# Single and combined edits to a minibinder against a Propionibacterium DUF1707 protein

The target is a DUF1707 domain-containing protein from Propionibacterium.

Target sequence: MNELVPVSALRVSDADRGAVTELLARAHAEGRLDLAEHSERSDRALSAKTVGDLLALVEDLTPARVAQAALPAAPAGSGAIRATLGSTRRTGAWMVPEKLHVSVLMGEAKIDMTEAVFTHPVVELDVSIIMGDVKVYVPAGINVIDESSHIMSDFKIKGTLQPAPGAPMILVKGSSIMGDVKIRVRPS

Starting binder sequence: DPGRIQVFLPVRDPETGKPVWVRLFVDRDEKGRFFIWTTEEQYEIFKRNTREILAKLLRFLASL

Predicted starting complex, target first:
């Protein structure tokens, strides 16, 4: 039985307030807050009592906040990664779409999900490899299932792949003719 | 399923030192304010990891 409990009313610690003040300082350094806004919000962060109080201080730093009056729209990730000749990369704080198609004709695709955000319980990673490799860097404890077809190629894992409680799943599908799908596990 | 956005965030449980994934449900009220829910099962994990979860969640929300 999975009952949902609200955490917005959960009381915060000094460490939680500190995390938000650091984010506000970064936003100021990036020019997203002016000095007066930064000062005012920092004062509010220091007196915040709940998770909801802290979230309110950063709500307008999202680009879509003003356009949305209802539930936040999940970014519809249309995911295609292509390496025709040479290498291509996807790294950083990106949203992993529900379906990610990776096409490698000759070369390498590096997909770094270690700082990525997962919003789907199952992510289909559909690979089409003629010649080359697909390397996927994943956070610790994520679940990875290989259902892809391999012809003169392998599915390889480097590191410890131990699915942790609550983890989303990466379902690897598609085909590889002459090239490997390599999963690299990194500490989260 | 209330039609909320799900966010899966990896954290390290400070009691065990092992990874655990927290599933958050994010809603907005009529004024656009965020409300956050977790499962009853993960409530204590959320409490122990509030700083890390907030940092990751706010980074995600700022990227929208």
């Amino acid at each position: 039985m999975n009952e949902l409990v609200p955490v917005s009313a959960l009381r915060v610690s000094d460490a939680d307030r500190g995390a938000v003040t650091e984010l506000l300082a970064r936003a100021h350094a990036e020019g997203r807050l002016d000095l007066a806004e930064h000062s005012e919000r920092s004062d509010r962060a220091l007196s915040a009592k709940t998770v909801g109080d802290l979230l309110a201080l950063v709500e307008d730093l999202t680009p879509a906040r003003v356009a949305q009056a209802a539930l936040p729209a999940a970014p519809a990730g249309s995911g295609a990664i292509r390496a025709t000749l040479g290498s291509t990369r996807r790294t950083g704080a990106w949203m992993v779409p529900e379906k990610l198609h990776v096409s490698v004709l000759m070369g390498e695709a590096k997909i770094d999900m270690t700082e990525a955000v997962f919003t789907h319980p199952v992510v289909e990673l559909d690979v089409s490899i003629i010649m080359g490799d697909v390397k996927v860097y994943v956070p610790a404890g994520i679940n990875v299932i290989d259902e892809s077809s391999h012809i003169m190629s392998d599915f390889k894992i480097k590191g410890t792949l131990q699915p942790a409680p609550g983890a989303p799943m990466i379902l690897v599908k598609g085909s590889s003719i002459m090239g490997d799908v390599k999963i690299r596990v990194r500490p989260s | 399923d209330p039609g909320r956005i799900q966010v899966f965030l990896p954290v390290r449980d400070p009691e065990t030192g092992k990874p655990v994934w927290v599933r958050l449900f994010v809603d907005r009220d009529e004024k656009g304010r965020f409300f956050i829910w977790t499962t009853e099962e993960q409530y204590e994990i959320f409490k122990r990891n509030t700083r890390e979860i907030l940092a990751k969640l706010l980074r995600f929300l700022a990227s929208l």

All structures and effects on binding described here come from computational prediction, not from laboratory measurement.

## 1. V7I+F8K

V7I+F8K greatly underperforms in silico, so the starting binder remains the parent sequence. Binder V7 only grazes the target, but its neighbour in the first strand, F8, pairs its backbone with target F118 and packs against F118, T119, H120, P121 and P168. The mutant cannot be placed reliably on the target. A charged lysine plausibly suits this largely nonpolar patch poorly, although the two edits are not separated here.

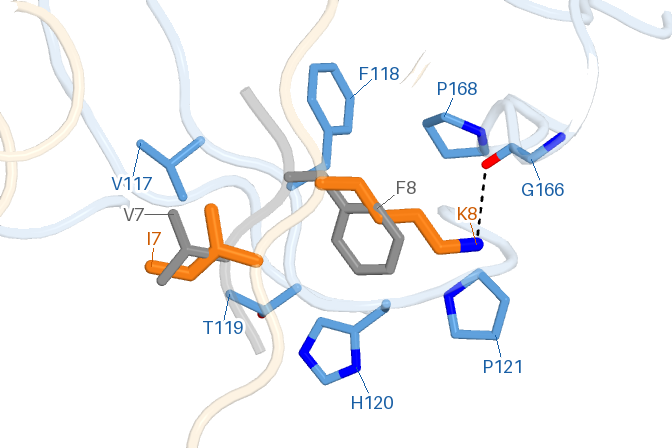
V7I+F8K near target V117, F118, P121 and P168, with old side chains in gray, new ones in orange and target residues in blue. Each close-up shows one of several predicted models, with close polar atoms joined by dashes; some don't hold up in repeat predictions, and the text doesn't count them.

## 2. T50I

T50I performs about as well as the parent sequence in silico and is not kept. At this position in the binder's helix, threonine and isoleucine both rest against target D16, which suggests that the hydroxyl is dispensable.

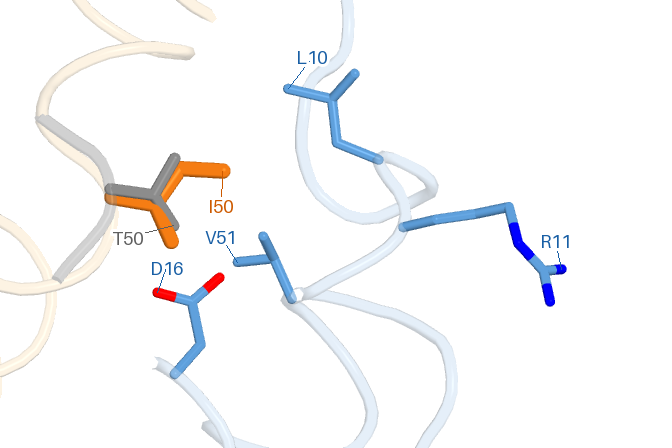
T50I with target L10, R11, D16 and V51.

## 3. V20P+E40L+L64R

V20P+E40L+L64R is less likely to bind, by the model, and is dropped. Binder L40 keeps the backbone hydrogen bond to target E3, removes a like-charge pairing with it and packs on target V5. The binder's terminal residue 64 remains peripheral. Beside the new proline in the second strand, however, binder W21 loses its backbone hydrogen bond to target P165 and its contact with I142. Distortion by proline is a possible cause, but is not isolated.

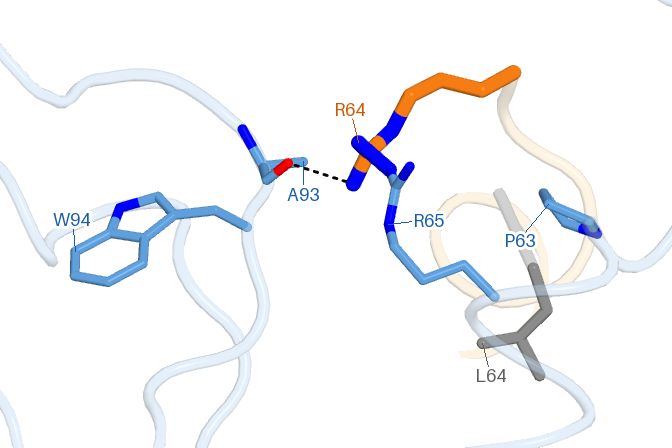
L64R near target P63, R65, A93 and W94, with the old binder superimposed on the new pose.

## 4. F8W

F8W is expected neither to help nor to hurt, and the parent sequence stays. Tryptophan reproduces the backbone bond to target F118 and the packing on F118 through P121 and P168. The patch appears to accept a larger ring without rewarding it.

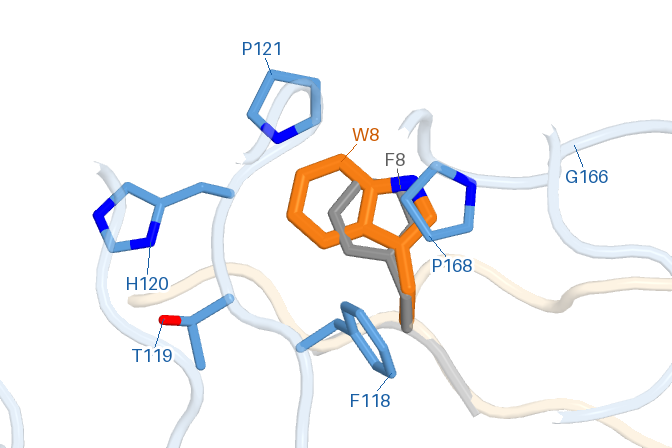
F8W beside target F118, T119, H120, P121 and P168.

## 5. W21P

With W21P the modelled interface deteriorates sharply, and the edit is discarded. In the second strand, binder W21 packs among target F118, P139, I142 and G166 through P168, and hydrogen-bonds to the backbones of A140 and P165. The mutant has no dependable bound arrangement. Proline lacks both the large ring and a backbone NH, so it probably sacrifices packing and hydrogen bonding together.

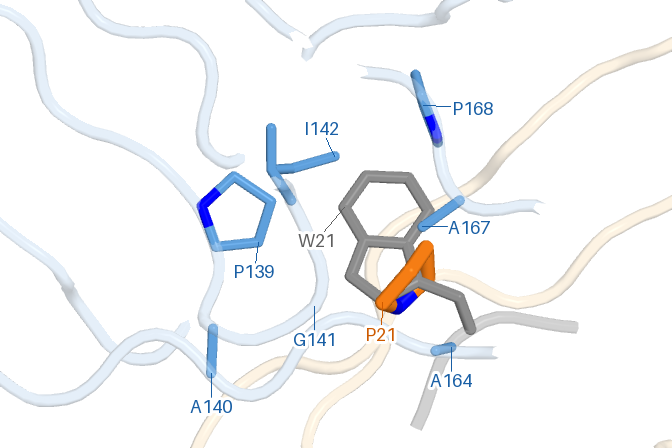
W21P with target P139, A140, I142 and P168.

## 6. A62L

A62L outperforms the parent sequence in silico and replaces it. Near the end of the binder's helix, alanine scarcely reaches the target. Leucine packs on target L23, V58 and L61, and its backbone hydrogen-bonds to R32. The longer side chain likely fills hydrophobic space that alanine leaves open. Binder L58 also gains contact with target V20.

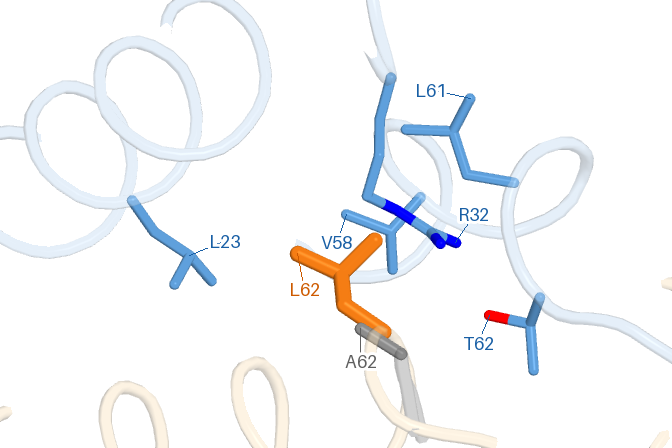
A62L among target L23, R32, V58, L61 and T62.

## 7. Q6I+F8M

Q6I+F8M leaves predicted binding essentially unchanged and is not retained. Binder position 6 stays at the margin, while M8 preserves phenylalanine's backbone bond to target F118 and its packing partners. Together with F8W, this suggests that position 8 needs nonpolar bulk more than a particular ring.

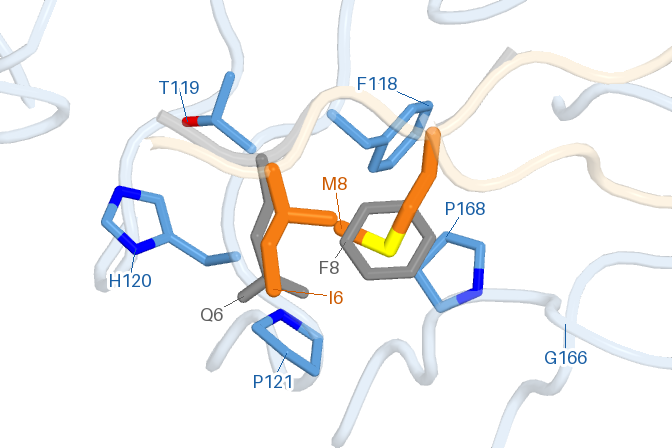
Q6I+F8M near target F118, T119, P121 and P168.

## 8. L54W

L54W is expected to hurt badly and is rejected. In the binder's helix, L54 touches target D16, whereas W54 also reaches target V20, V51, L54 and L55. Meanwhile, binder T50 loses its packing on target D16, and binder R51 its backbone hydrogen bond to that residue. The bulky ring may prevent the helix from seating properly despite its added contacts.

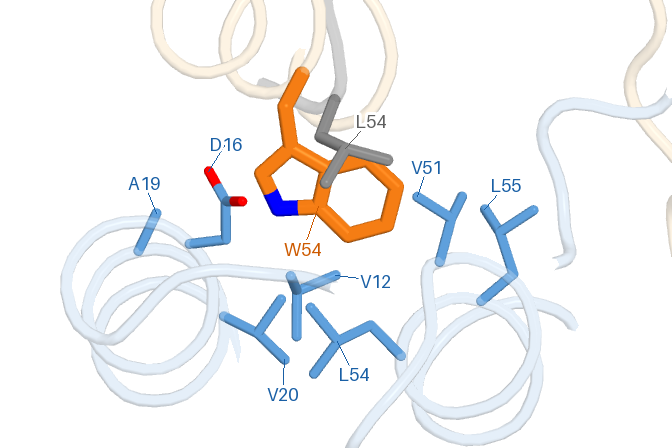
L54W with target D16, V20, V51, L54 and L55.

## 9. V26G+T38F+L54H

By the model, V26G+T38F+L54H is far less likely to bind, so the parent sequence stands. Binder H54 hydrogen-bonds to target D16 in place of packing, and binder F38 keeps threonine's contacts with target V5 and V7. The binder shifts, and its F34 loses contact with target L55. Binder position 26 has no consistent contact either way, but glycine could loosen the second strand. No single edit can be blamed.

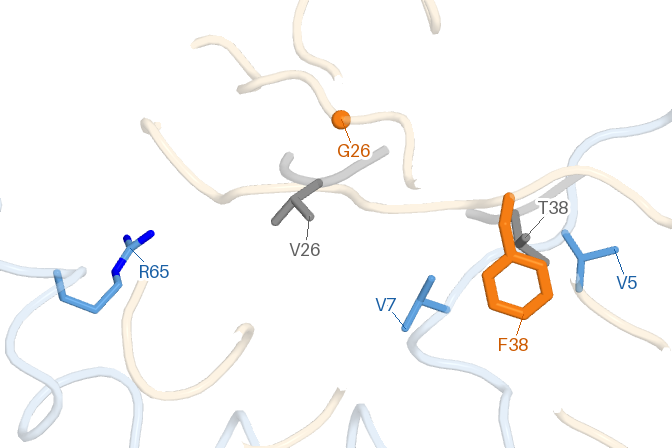
V26G+T38F with target V5, V7 and R65.

## 10. T38I

The modelled interface holds level with T38I, which is not carried forward. In the binder's third strand, isoleucine retains the backbone pairing with target V5 and the packing on V7. Both side chains are β-branched and suit a strand, which may explain the tolerance.

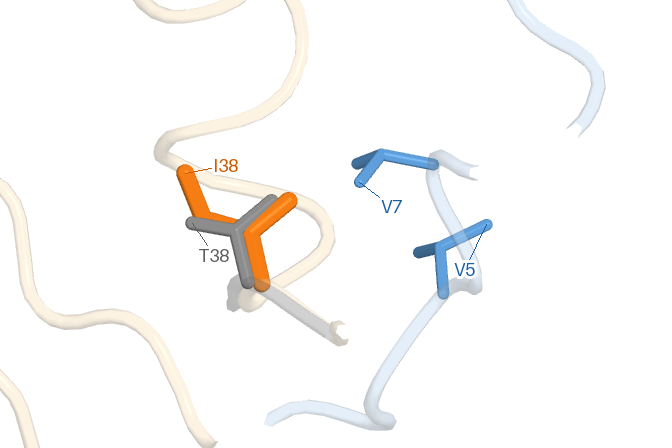
T38I beside target V5 and V7.

## 11. L58F+L62K+L64F

L58F+L62K+L64F underperforms in silico and is set aside. Binder K62 gives up leucine's packing on target L23, V58 and L61. Binder F58 exchanges target V20 and L23 for V58, while binder F64 gains target M95. Given the benefit of A62L, losing that leucine is a likely contributor, though the other edits may share the cost.

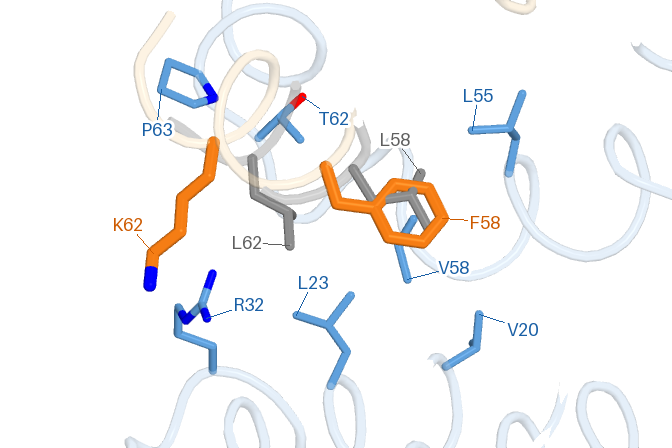
L58F+L62K near target V20, L23, L55, V58 and T62.

## 12. I5L+A55P

The modelled interface improves with I5L+A55P, which becomes the parent sequence. Binder position 5 stays marginal, brushing target T119 instead of V66. Binder P55 packs against target A19, which alanine hardly reaches, and binder L57 and L61 gain target L55 and V58, respectively. Proline usually disrupts helices, but here it may adjust the helix toward a closer fit. Neither edit is tested alone.

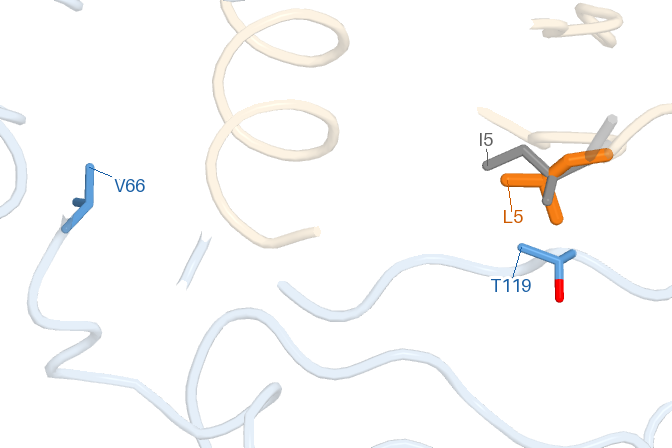
I5L with target V66 and T119.

## 13. V7I+I36V+T50I

V7I+I36V+T50I is more likely to bind, by the model, and all three edits are carried forward. Binder I7 turns a glancing contact with target V117 into packing. Binder V36 keeps its contacts with target V7 and L55 and adds a backbone hydrogen bond to S8. Binder I50 trades a hydrogen bond with target D16 for packing on D16 and V51. Elsewhere, binder R59 gains salt bridges to target E30 and E115.

T50I alone is neutral in mutant 2, so the gain may depend on the other edits or the changed parent sequence. The tolerance of V7I here also points to F8K as the likelier problem in mutant 1.

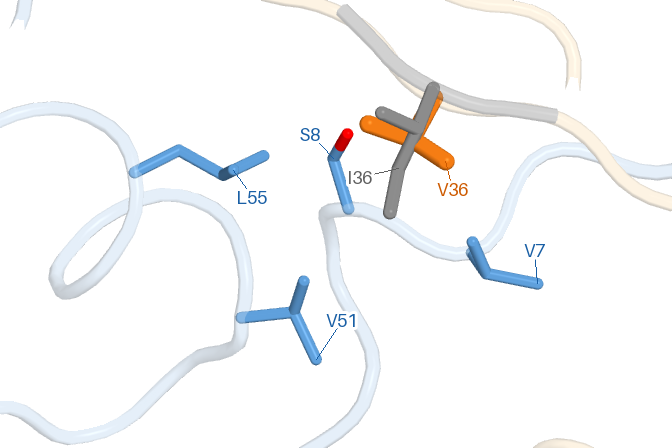
I36V beside target V7, S8, V51 and L55.

## 14. F25Y+E41K

F25Y+E41K roughly matches the parent sequence in silico and is not adopted. In the second strand, binder Y25 packs on target L4 as phenylalanine does. Early in the helix, binder K41 loses glutamate's hydrogen bond and packing with target N2, suggesting that this contact matters little.

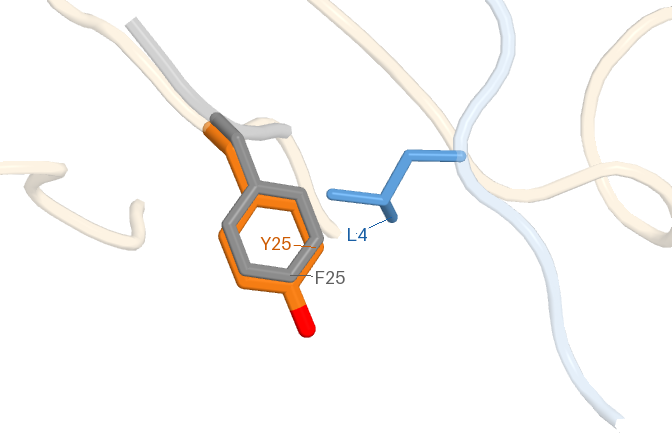
F25Y next to target L4.

## 15. R28H+T38E+F60Y

R28H+T38E+F60Y makes the modelled interface deteriorate severely and is not kept. Binder R28, in the second strand, hydrogen-bonds to the backbones of target E59, T62 and P63 and packs on A64 and V66; the shorter histidine holds none of these. Binder E38 loses the backbone pairing with target V5, and binder Y60 keeps target V117 but loses M95. The binder also shifts, and any of these losses could contribute.

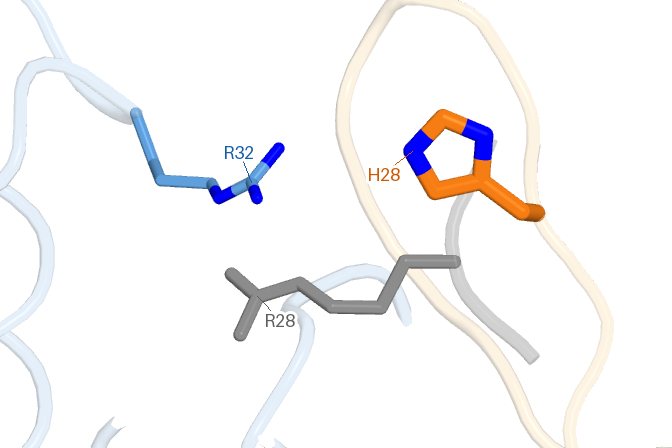
R28H near target R32, with the old binder superimposed on the new pose.

## Final design and target preferences

The best design is mutant 13, which carries I5L+V7I+I36V+T50I+A55P+A62L. It far outperforms the starting binder in silico, and its interface is predicted with confidence.

Final binder sequence: DPGRLQIFLPVRDPETGKPVWVRLFVDRDEKGRFFVWTTEEQYEIFKRNIREILPKLLRFLLSL

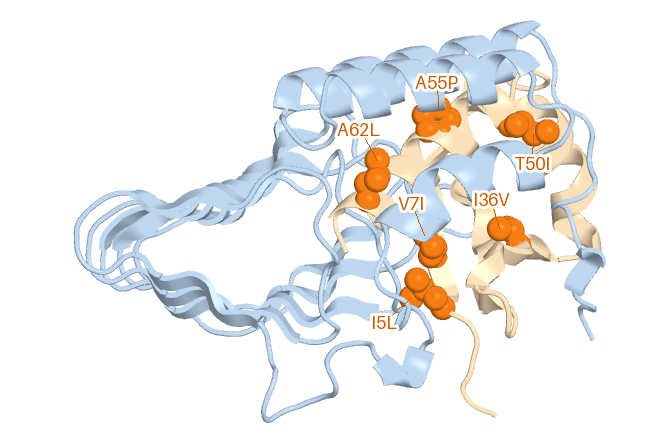
The whole final complex, with the target in pale blue, the binder in pale orange and side chains that differ from the start as orange spheres.

The predictions favor large nonpolar anchors around target F118 and P168: tryptophan at binder position 21, and phenylalanine, tryptophan or methionine at 8. They also favor preserving the backbone pairing of binder positions 36 and 38 with target V7 and V5, where β-branched residues fit.

Against the target's helices, the clearest predicted gain comes from leucine at binder position 62. The best binder combines it with I50, L54, P55 and L58, while its I7 and F60 cover target V117. Its R28 reaches the target backbone, and its R59 pairs with target E30 and E115, although these contributions are not isolated.

The predictions argue against proline at binder position 21 and tryptophan at 54. Less certainly, because the edits come in combination, they disfavor lysine at 8 or 62, proline at 20, glycine at 26, histidine at 28 or 54, and glutamate at 38.